How does an antibody grip a surface on which so many side chains are at home in water? This site on N(4)-acetylcytidine amidohydrolase from Gallibacterium mixes glutamines and acidic residues with aromatic and aliphatic ones, mostly on helices and loops. A polar group buried there gives up its water and needs a partner in return.

The target sequence: MKEITFYQCFRENILNGSKTITIRDDSEKDFKIGSIIDVFTFEQHQWFAKIKILAVTPIQFSQLTEMHAQQENMTLTELKQVIRQIYPNVEQLFVIHYQLVSTDGVNER

The starting antibody Fv: VH: QVQLVQSGAEVKKPGSSVKVSCKASGYTFTKSYISWVRQAPGQGLEWIGGIDPRDDETNYNAKFQGRVTITVDKSTTTAYMELSSLRSEDTAVYFCARGPAHLPHGPLFVWGQGTTVTVSS VL: DIQMTQSPSSLSASVGDRVTITCKASQSIDNSLAWYQQKPGKAPKFLIYAFMGDNSGVPDRFSGSGSGTDFTLTISSLQPEDFATYFCQQSYSSPATFGQGTKLEIK

Backbone model:
């Protein structure tokens, strides 16, 4: 996979380093470790970063922890609520660990 | 850059059908849900249904079940909504709109310009 | 179906005013509520949804609050471009349903 999208509301936390993972379903599990990929907003498809994929780890929804919530910059209750609003009936998830590589000053807002 | 461009206005007689197109661009077509929403003159918004372009799974408002067919053509990144057995009450502006994958009733982030369908004898 | 009721149905205000529009659901929808702005002859424009909070494409003067059944859209200092009709939408269950709209007019 050569690109990834995030909702606009997550952009600032990705850029400031407070959000260091993303949790996806089976349709977005096939990122190559070590690859550098382009990051876009979901709503407007605006490029704002490059990230390096560090790890992709399977997890069940019931196994989400306070550590995952911290890495998402939210409470565990909020994380579970957000995931269910994105993936209403998905139990098999994938934790994607990434590192910010570069940004474009045009898209830093 | 995300854009939904709809086909032009239609004038139809009662009992006929209308098919509205919605050409999507600026994003990966299979990674978003496409919904159809209508607005009758001076009225609010009404969700008709939608489709997930990844697997062609459709969801319809029960009010329109049996009269509406929503389809996609992945090769042209175009969605279609066909409404049959038209009545004067179906006179409205019909919008396509893009929302989150896997969430048929979710928020709608980008809207087409609308297609006016007028049903008159 | 979940019914969404907006109030007021119309409102007159001046540039610089603080405006509040409310939306009530017929049952709890947790925080699954979206707000849209629509100008005459145009498509609705997405403003706010649930966990998404502030959208960088939407001015900071727009804010949403509420959970359960009672929700509020606030415009903290009204600008000339904000005169429009506003709709809420529940995204909790199928079918998606909208409030009847609140028309915001210049005084």
């Amino acid at each position: 996979m050569k690109e990834i999208t995030f909702y606009q509301c997550f952009r600032e936390n990705i850029l400031n380093g407070s959000k260091t993972i993303t949790i996806r379903d089976d349709s977005e599990k096939d990122f190559k470790i070590g690859s550098i990929i382009d990051v876009f907003t979901f709503e407007q498809h605006q490029w704002f970063a490059k990230i390096k994929i560090l790890a992709v780890t399977p997890i069940q929804f019931s196994q989400l922890t306070e550590m995952h919530a911290q890495q998402e910059n939210m409470t565990l209750t909020e994380l579970k609520q957000v995931i269910r609003q994105i993936y209403p009936n998905v139990e098999q998830l994938f934790v994607i660990h990434y590192q910010l590589v570069s940004t474009d000053g045009v898209n830093e807002r | 850059q995300v854009q939904l461009v709809q086909s032009g206005a239609e004038v139809k007689k009662p009992g006929s059908s209308v098919k509205v197109s919605c050409k999507a661009s600026g994003y990966t077509f299979t990674k978003s849900y496409i919904s159809w929403v209508r607005q009758a003159p001076g009225q609010g918004l009404e969700w008709i249904g939608g489709i997930d372009p990844r697997d062609d799974e459709t969801n319809y408002n029960a009010k329109f079940q049996g009269r509406v067919t929503i389809t996609v053509d992945k090769s042209t990144t175009t969605a279609y909504m066909e409404l049959s057995s038209l009545r004067s009450e179906d006179t409205a502006v019909y919008f396509c709109a893009r929302g989150p994958a896997h969430l048929p009733h979710g928020p709608l982030f980008v809207w087409g310009q609308g297609t006016t369908v007028t049903v008159s004898s | 179906d979940i019914q969404m009721t907006q109030s007021p149905s119309s409102l007159s205000a001046s540039v610089g005013d603080r405006v509040t529009i409310t939306c009530k659901a017929s049952q709890s929808i947790d925080n699954s509520l979206a707000w849209y702005q629509q100008k005459p002859g145009k498509a609705p424009k997405f403003l706010i949804y649930a966990f998404m909070g502030d959208n960088s494409g939407v001015p900071d003067r727009f804010s949403g609050s509420g959970s359960g059944t009672d929700f509020t859209l606030t415009i903290s200092s009204l600008q000339p471009e904000d005169f429009a009709t506003y709709f809420c939408q529940q995204s909790y269950s199928s079918p998606a349903t909208f409030g009847q709209g609140t028309k915001l007019e210049i005084k």

All structures and outcomes here are computed, and none has been measured. Numbering is sequential along each chain. Antibody residues are marked heavy or light, and unmarked residues belong to the target.

Problem: Heavy G26 grazes the target's H45, while light D54 has no lasting contact. What happens with heavy G26L and light D54Y together?

Solution: The pair is predicted to be harmful, so the starting design stays. The tyrosine rests against the target's R109, and the leucine finds no regular partner. These contacts do not explain the setback.

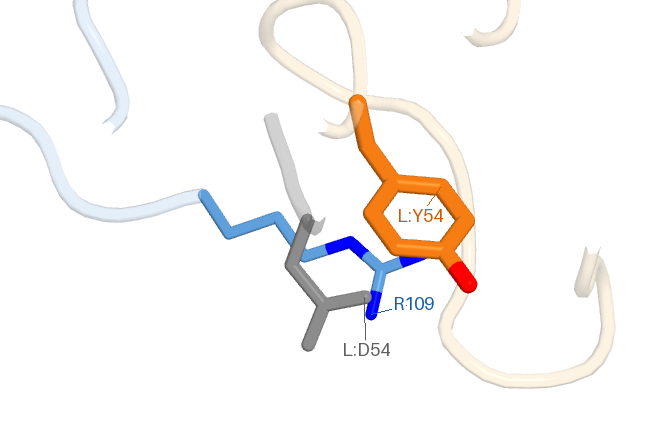
Light D54Y near target R109, with the old side chain gray, the new one orange and the target blue. In every panel, a dashed line is a polar contact in that particular model; the discussion ignores those that don't recur across predictions.

Problem: Heavy V110 brushes E43 and Q44, and light A50 just reaches Q85. How do heavy V110T and light A50P fare?

Solution: They are predicted to be harmless but no improvement, and are not kept. The threonine still brushes E43, while the proline loses touch. Light G53 and light D54 gain contacts with E43, but heavy F109 leaves Y7 and light M52 leaves C9, so gains and losses may cancel.

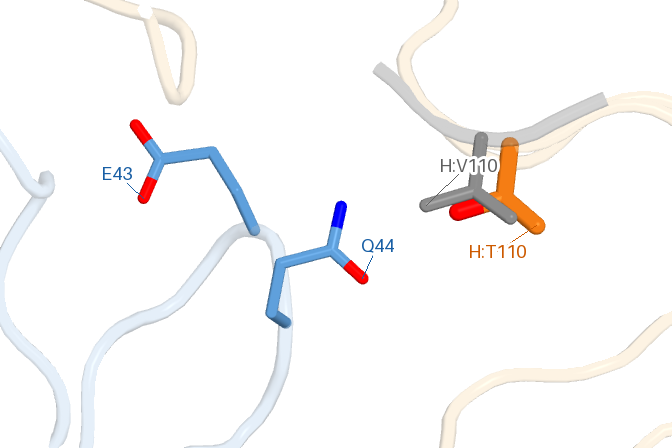
Heavy V110T beside target E43 and Q44.

Problem: Heavy L103, in CDR-H3, lies against P88. What does a charged side chain do here, in heavy L103R?

Solution: This change is expected to help and is carried forward. The arginine lies along Q85 and hydrogen bonds to the backbone of R84 and Q85. Carbonyls near a helix end often lack partners, which probably suits a long donor. Elsewhere, heavy K31 forms a salt bridge with E28, and light Y49 gains a hydrogen bond to Q85 as light N31 loses one.

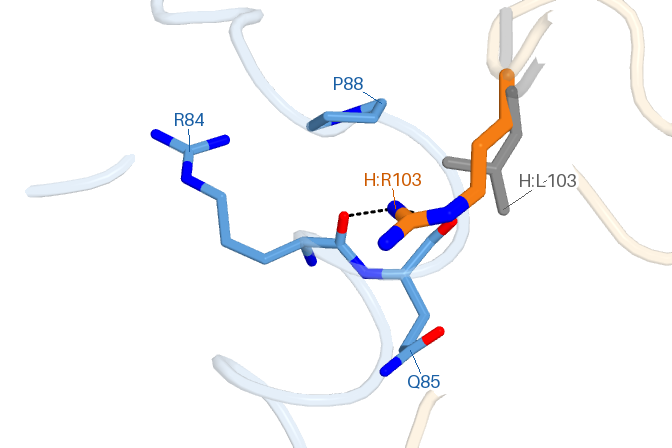
Heavy L103R with target R84, Q85 and P88.

Problem: Light F51, in CDR-L2, covers Q81, V82 and Q85 on that helix. What follows from the smaller side chain of light F51V?

Solution: By the score, the variant is inferior to the best design so far. Valine reaches V82 and Q85 but misses Q81. The heavy K31 salt bridge and hydrogen bonds to D25 and Q85 also disappear, suggesting that the ring helps seat the wider interface.

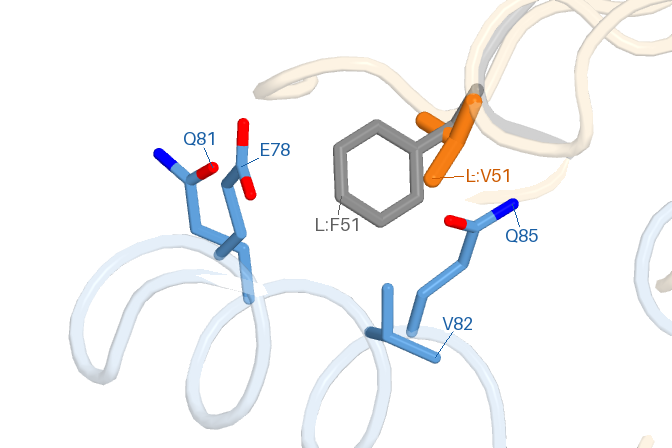
Light F51V facing target E78, Q81, V82 and Q85.

Problem: Heavy Y27, in CDR-H1, now only skims H45. What is the effect of heavy Y27N?

Solution: It is predicted to be very harmful. Asparagine does settle against H45, but heavy K31 parts from E28, light F51 from Q81 and light M52 from I86. The tyrosine may support the shape of its loop, which also carries heavy K31.

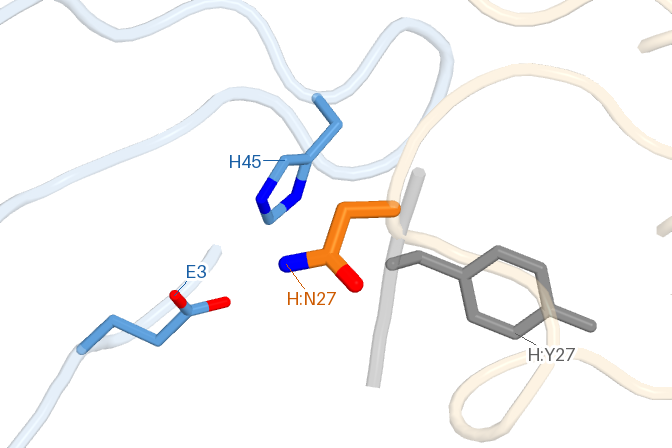
Heavy Y27N near target E3 and H45.

Problem: In CDR-L2, light D54 now has glancing contact with Q8 and E43, and light N55 with Q44. What comes of light D54S with light N55L?

Solution: Together they are expected to hurt. Serine grazes Q8, leucine presses on E43, and the heavy K31 salt bridge is lost. A nonpolar group beside a carboxylate may be costly, though this trial cannot separate the two changes.

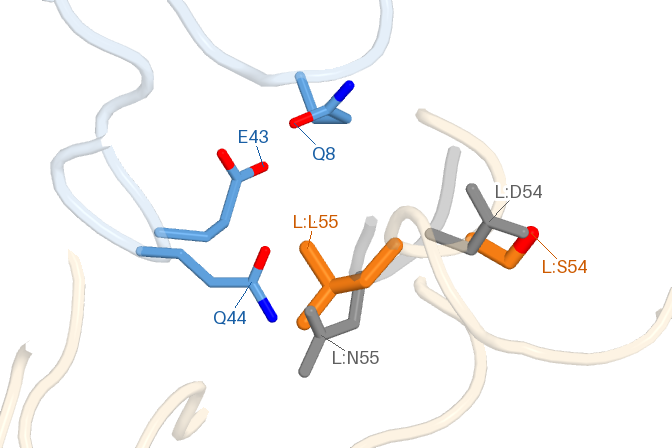
Light N55L and light D54S with target Q8, E43 and Q44.

Problem: Heavy R98, in CDR-H3, leans on F42 and hydrogen bonds to the backbone of F42 and E43. How does heavy R98F compare?

Solution: Phenylalanine is inferior by the score. It still meets F42, but its ring cannot donate those hydrogen bonds. Their loss probably outweighs gains elsewhere, including a backbone hydrogen bond between heavy V2 and Q44.

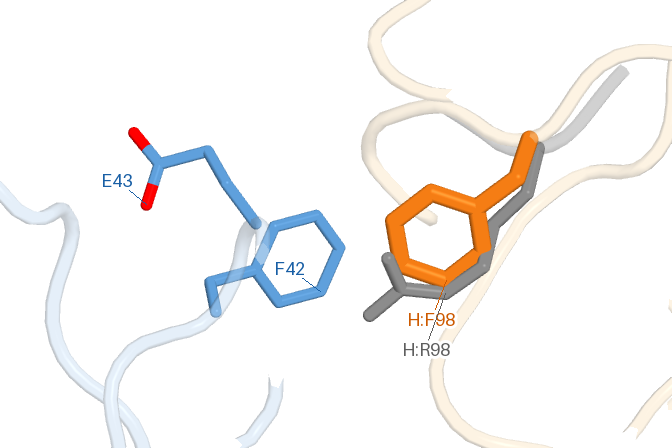
Heavy R98F beside target F42 and E43.

Problem: Light S32, in CDR-L1, hydrogen bonds to Q85. What about another polar residue, as in light S32N?

Solution: The swap is predicted to be harmful. Asparagine keeps the bond, but light Y49 loses its own to Q85. The larger side chain may disturb the arrangement of partners around this glutamine.

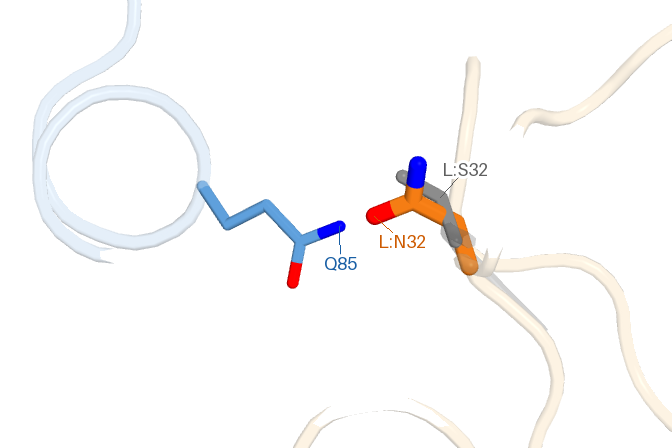
Light S32N next to target Q85.

Problem: Heavy D52, in CDR-H2, makes no persistent contact, while light F51 sits on Q81, V82 and Q85. Where do heavy D52N and light F51L lead?

Solution: The combination is expected to hurt. Leucine touches the same three residues and the asparagine stays clear of the target, yet the heavy K31 salt bridge goes. Leucine may fit less closely than a flat ring, or removing the charge may act indirectly.

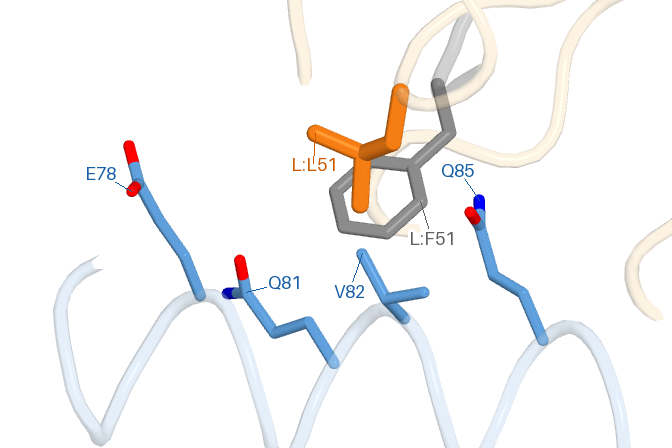
Light F51L with target E78, Q81, V82 and Q85.

Problem: Light F51 still spans those three helix residues, and light N55 brushes Q44. What results from light F51I with light N55G?

Solution: This design is far inferior by the score. Isoleucine holds only Q85, and glycine has no stable contact. Less coverage of the helix and a looser loop are both plausible causes.

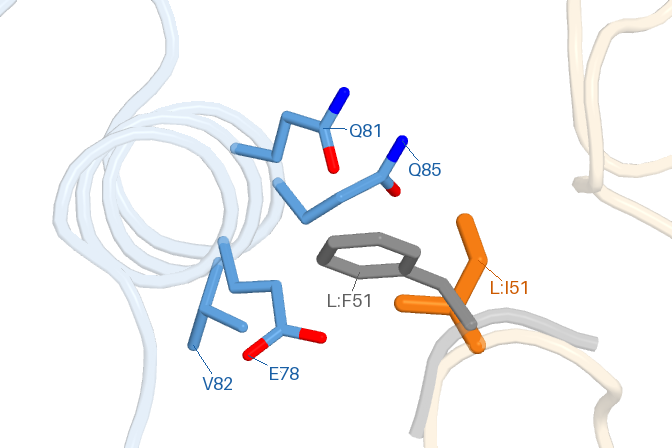
Light F51I opposite target E78, Q81, V82 and Q85.

Problem: Light M52, in CDR-L2, touches Y7 and I86. What does light M52F do?

Solution: It is predicted to be helpful and joins heavy L103R in the best design so far. The phenylalanine nestles against Y7 and C9. A rigid ring probably suits this largely nonpolar patch better than a flexible methionine.

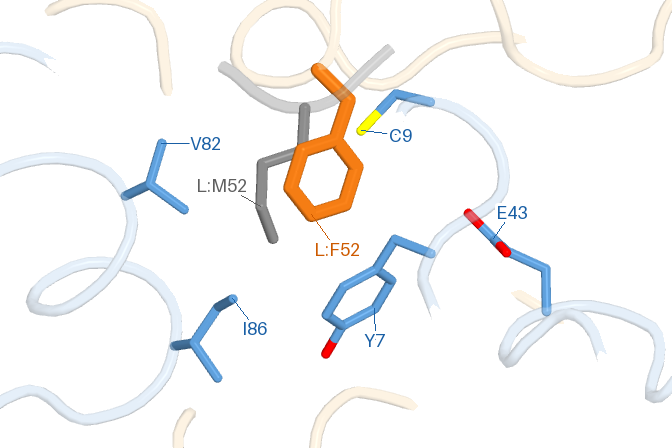
Light M52F among target Y7, C9, E43, V82 and I86.

Problem: Heavy R98 bonds to the backbone of F42 and E43, and light F51 covers Q81, V82 and Q85. How do heavy R98L and light F51Y fare together?

Solution: They are expected to hurt greatly. No reliable bound structure emerges, so new contacts cannot be described. Leucine cannot replace arginine's hydrogen bonds, and tyrosine adds a hydroxyl to accommodate, but the share of each is unknown.

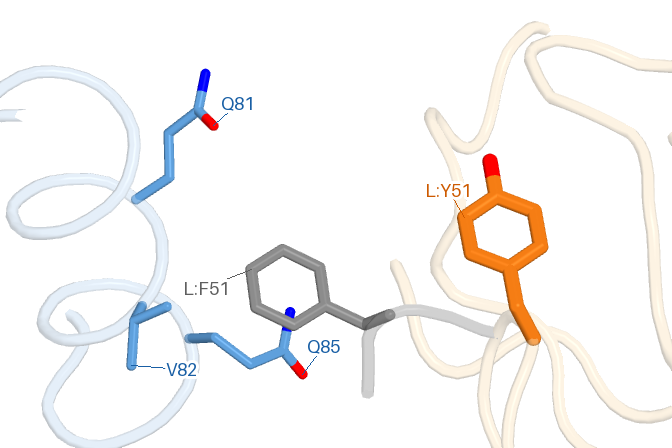
Light F51Y, laid onto the earlier design's pose, with target Q81, V82 and Q85.

Problem: Heavy R103 now lies along Q85, bonding to both its backbone and its side chain. What happens with heavy R103Y?

Solution: By the score, tyrosine is far inferior. Its placement is too uncertain to interpret, though it plausibly lacks the flexibility and multiple donors that let arginine engage Q85.

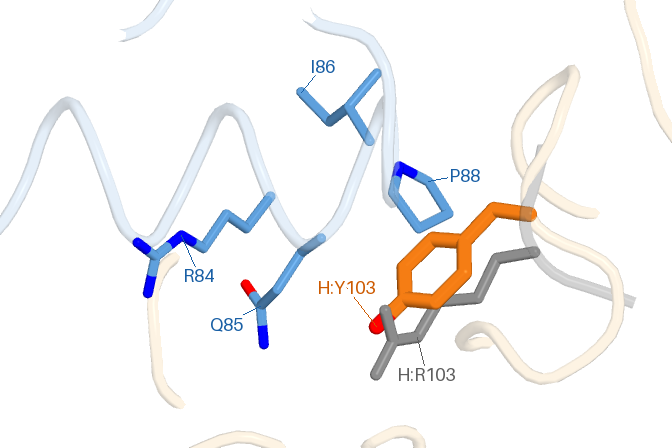
Heavy R103Y with target R84, Q85, I86 and P88.

Problem: Heavy F109, in CDR-H3, rests among Y7, F42 and E43. What is the result of heavy F109M?

Solution: Methionine is predicted to be very harmful. It keeps Y7 and F42 but gives up E43. Despite new hydrogen bonds elsewhere, the heavy K31 salt bridge and the bond from heavy R103 to the Q85 side chain vanish. The ring may brace CDR-H3 against the target.

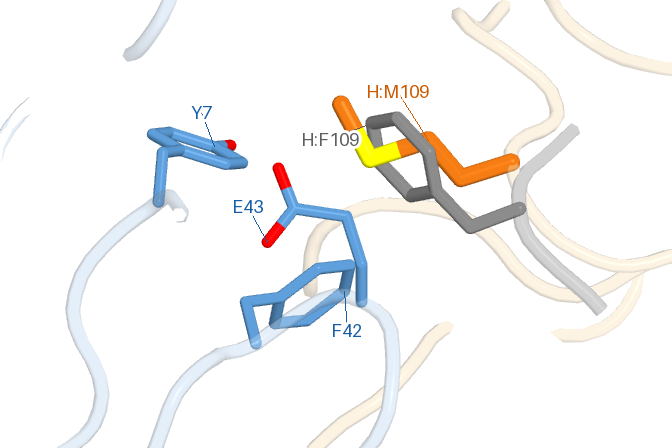
Heavy F109M beside target Y7, F42 and E43.

Problem: Neither heavy A101, in CDR-H3, nor light S91, in CDR-L3, regularly touches the target. What do heavy A101P and light S91G bring?

Solution: The pair is superior by the score, and both changes are kept. Proline now meets F42, while glycine remains out of contact. The proline may add packing and stiffen its loop, but neither change is tested alone.

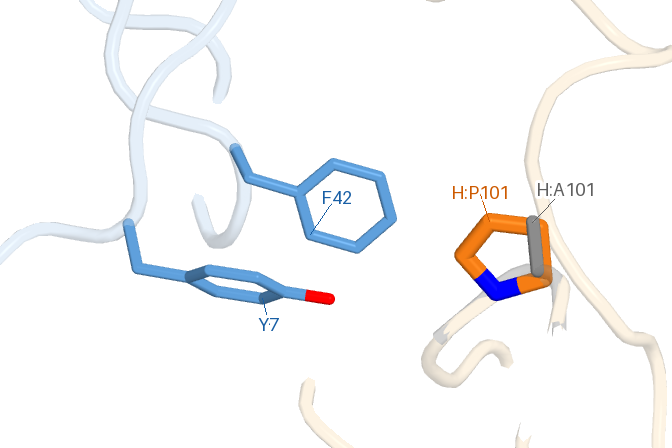
Heavy A101P near target Y7 and F42.

The best design overall combines heavy A101P, heavy L103R, light M52F and light S91G. It is far superior to the start by the score, and its interface is predicted with confidence.

Its sequence: VH: QVQLVQSGAEVKKPGSSVKVSCKASGYTFTKSYISWVRQAPGQGLEWIGGIDPRDDETNYNAKFQGRVTITVDKSTTTAYMELSSLRSEDTAVYFCARGPPHRPHGPLFVWGQGTTVTVSS VL: DIQMTQSPSSLSASVGDRVTITCKASQSIDNSLAWYQQKPGKAPKFLIYAFFGDNSGVPDRFSGSGSGTDFTLTISSLQPEDFATYFCQQGYSSPATFGQGTKLEIK

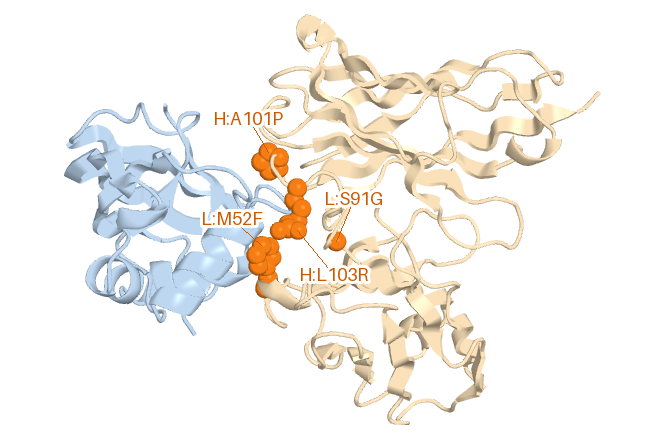
The whole final complex, with the target pale blue, the antibody pale orange and the side chains that differ from the start as orange spheres.

What, then, does this target want? The predictions favor hydrogen bond donors at its accessible backbone: heavy R98 for F42 and E43, and heavy R103 for Q85. They favor surrounding Q85 with further polar partners, the small light S32 and light Y49, while heavy K31 and heavy H102 pair with the acidic E28 and D25.

For packing, they favor phenylalanines: light F51 on the helix at Q81, V82 and Q85, light F52 on Y7 and C9, and heavy F109 on Y7, F42 and E43. Heavy P101 against F42 is favored in company with light G91. They argue against replacing either arginine with a ring, trading light F51 or heavy F109 for a nonaromatic side chain, enlarging light S32 to asparagine, or assuming that a residue with little direct contact, such as heavy Y27, is free to change.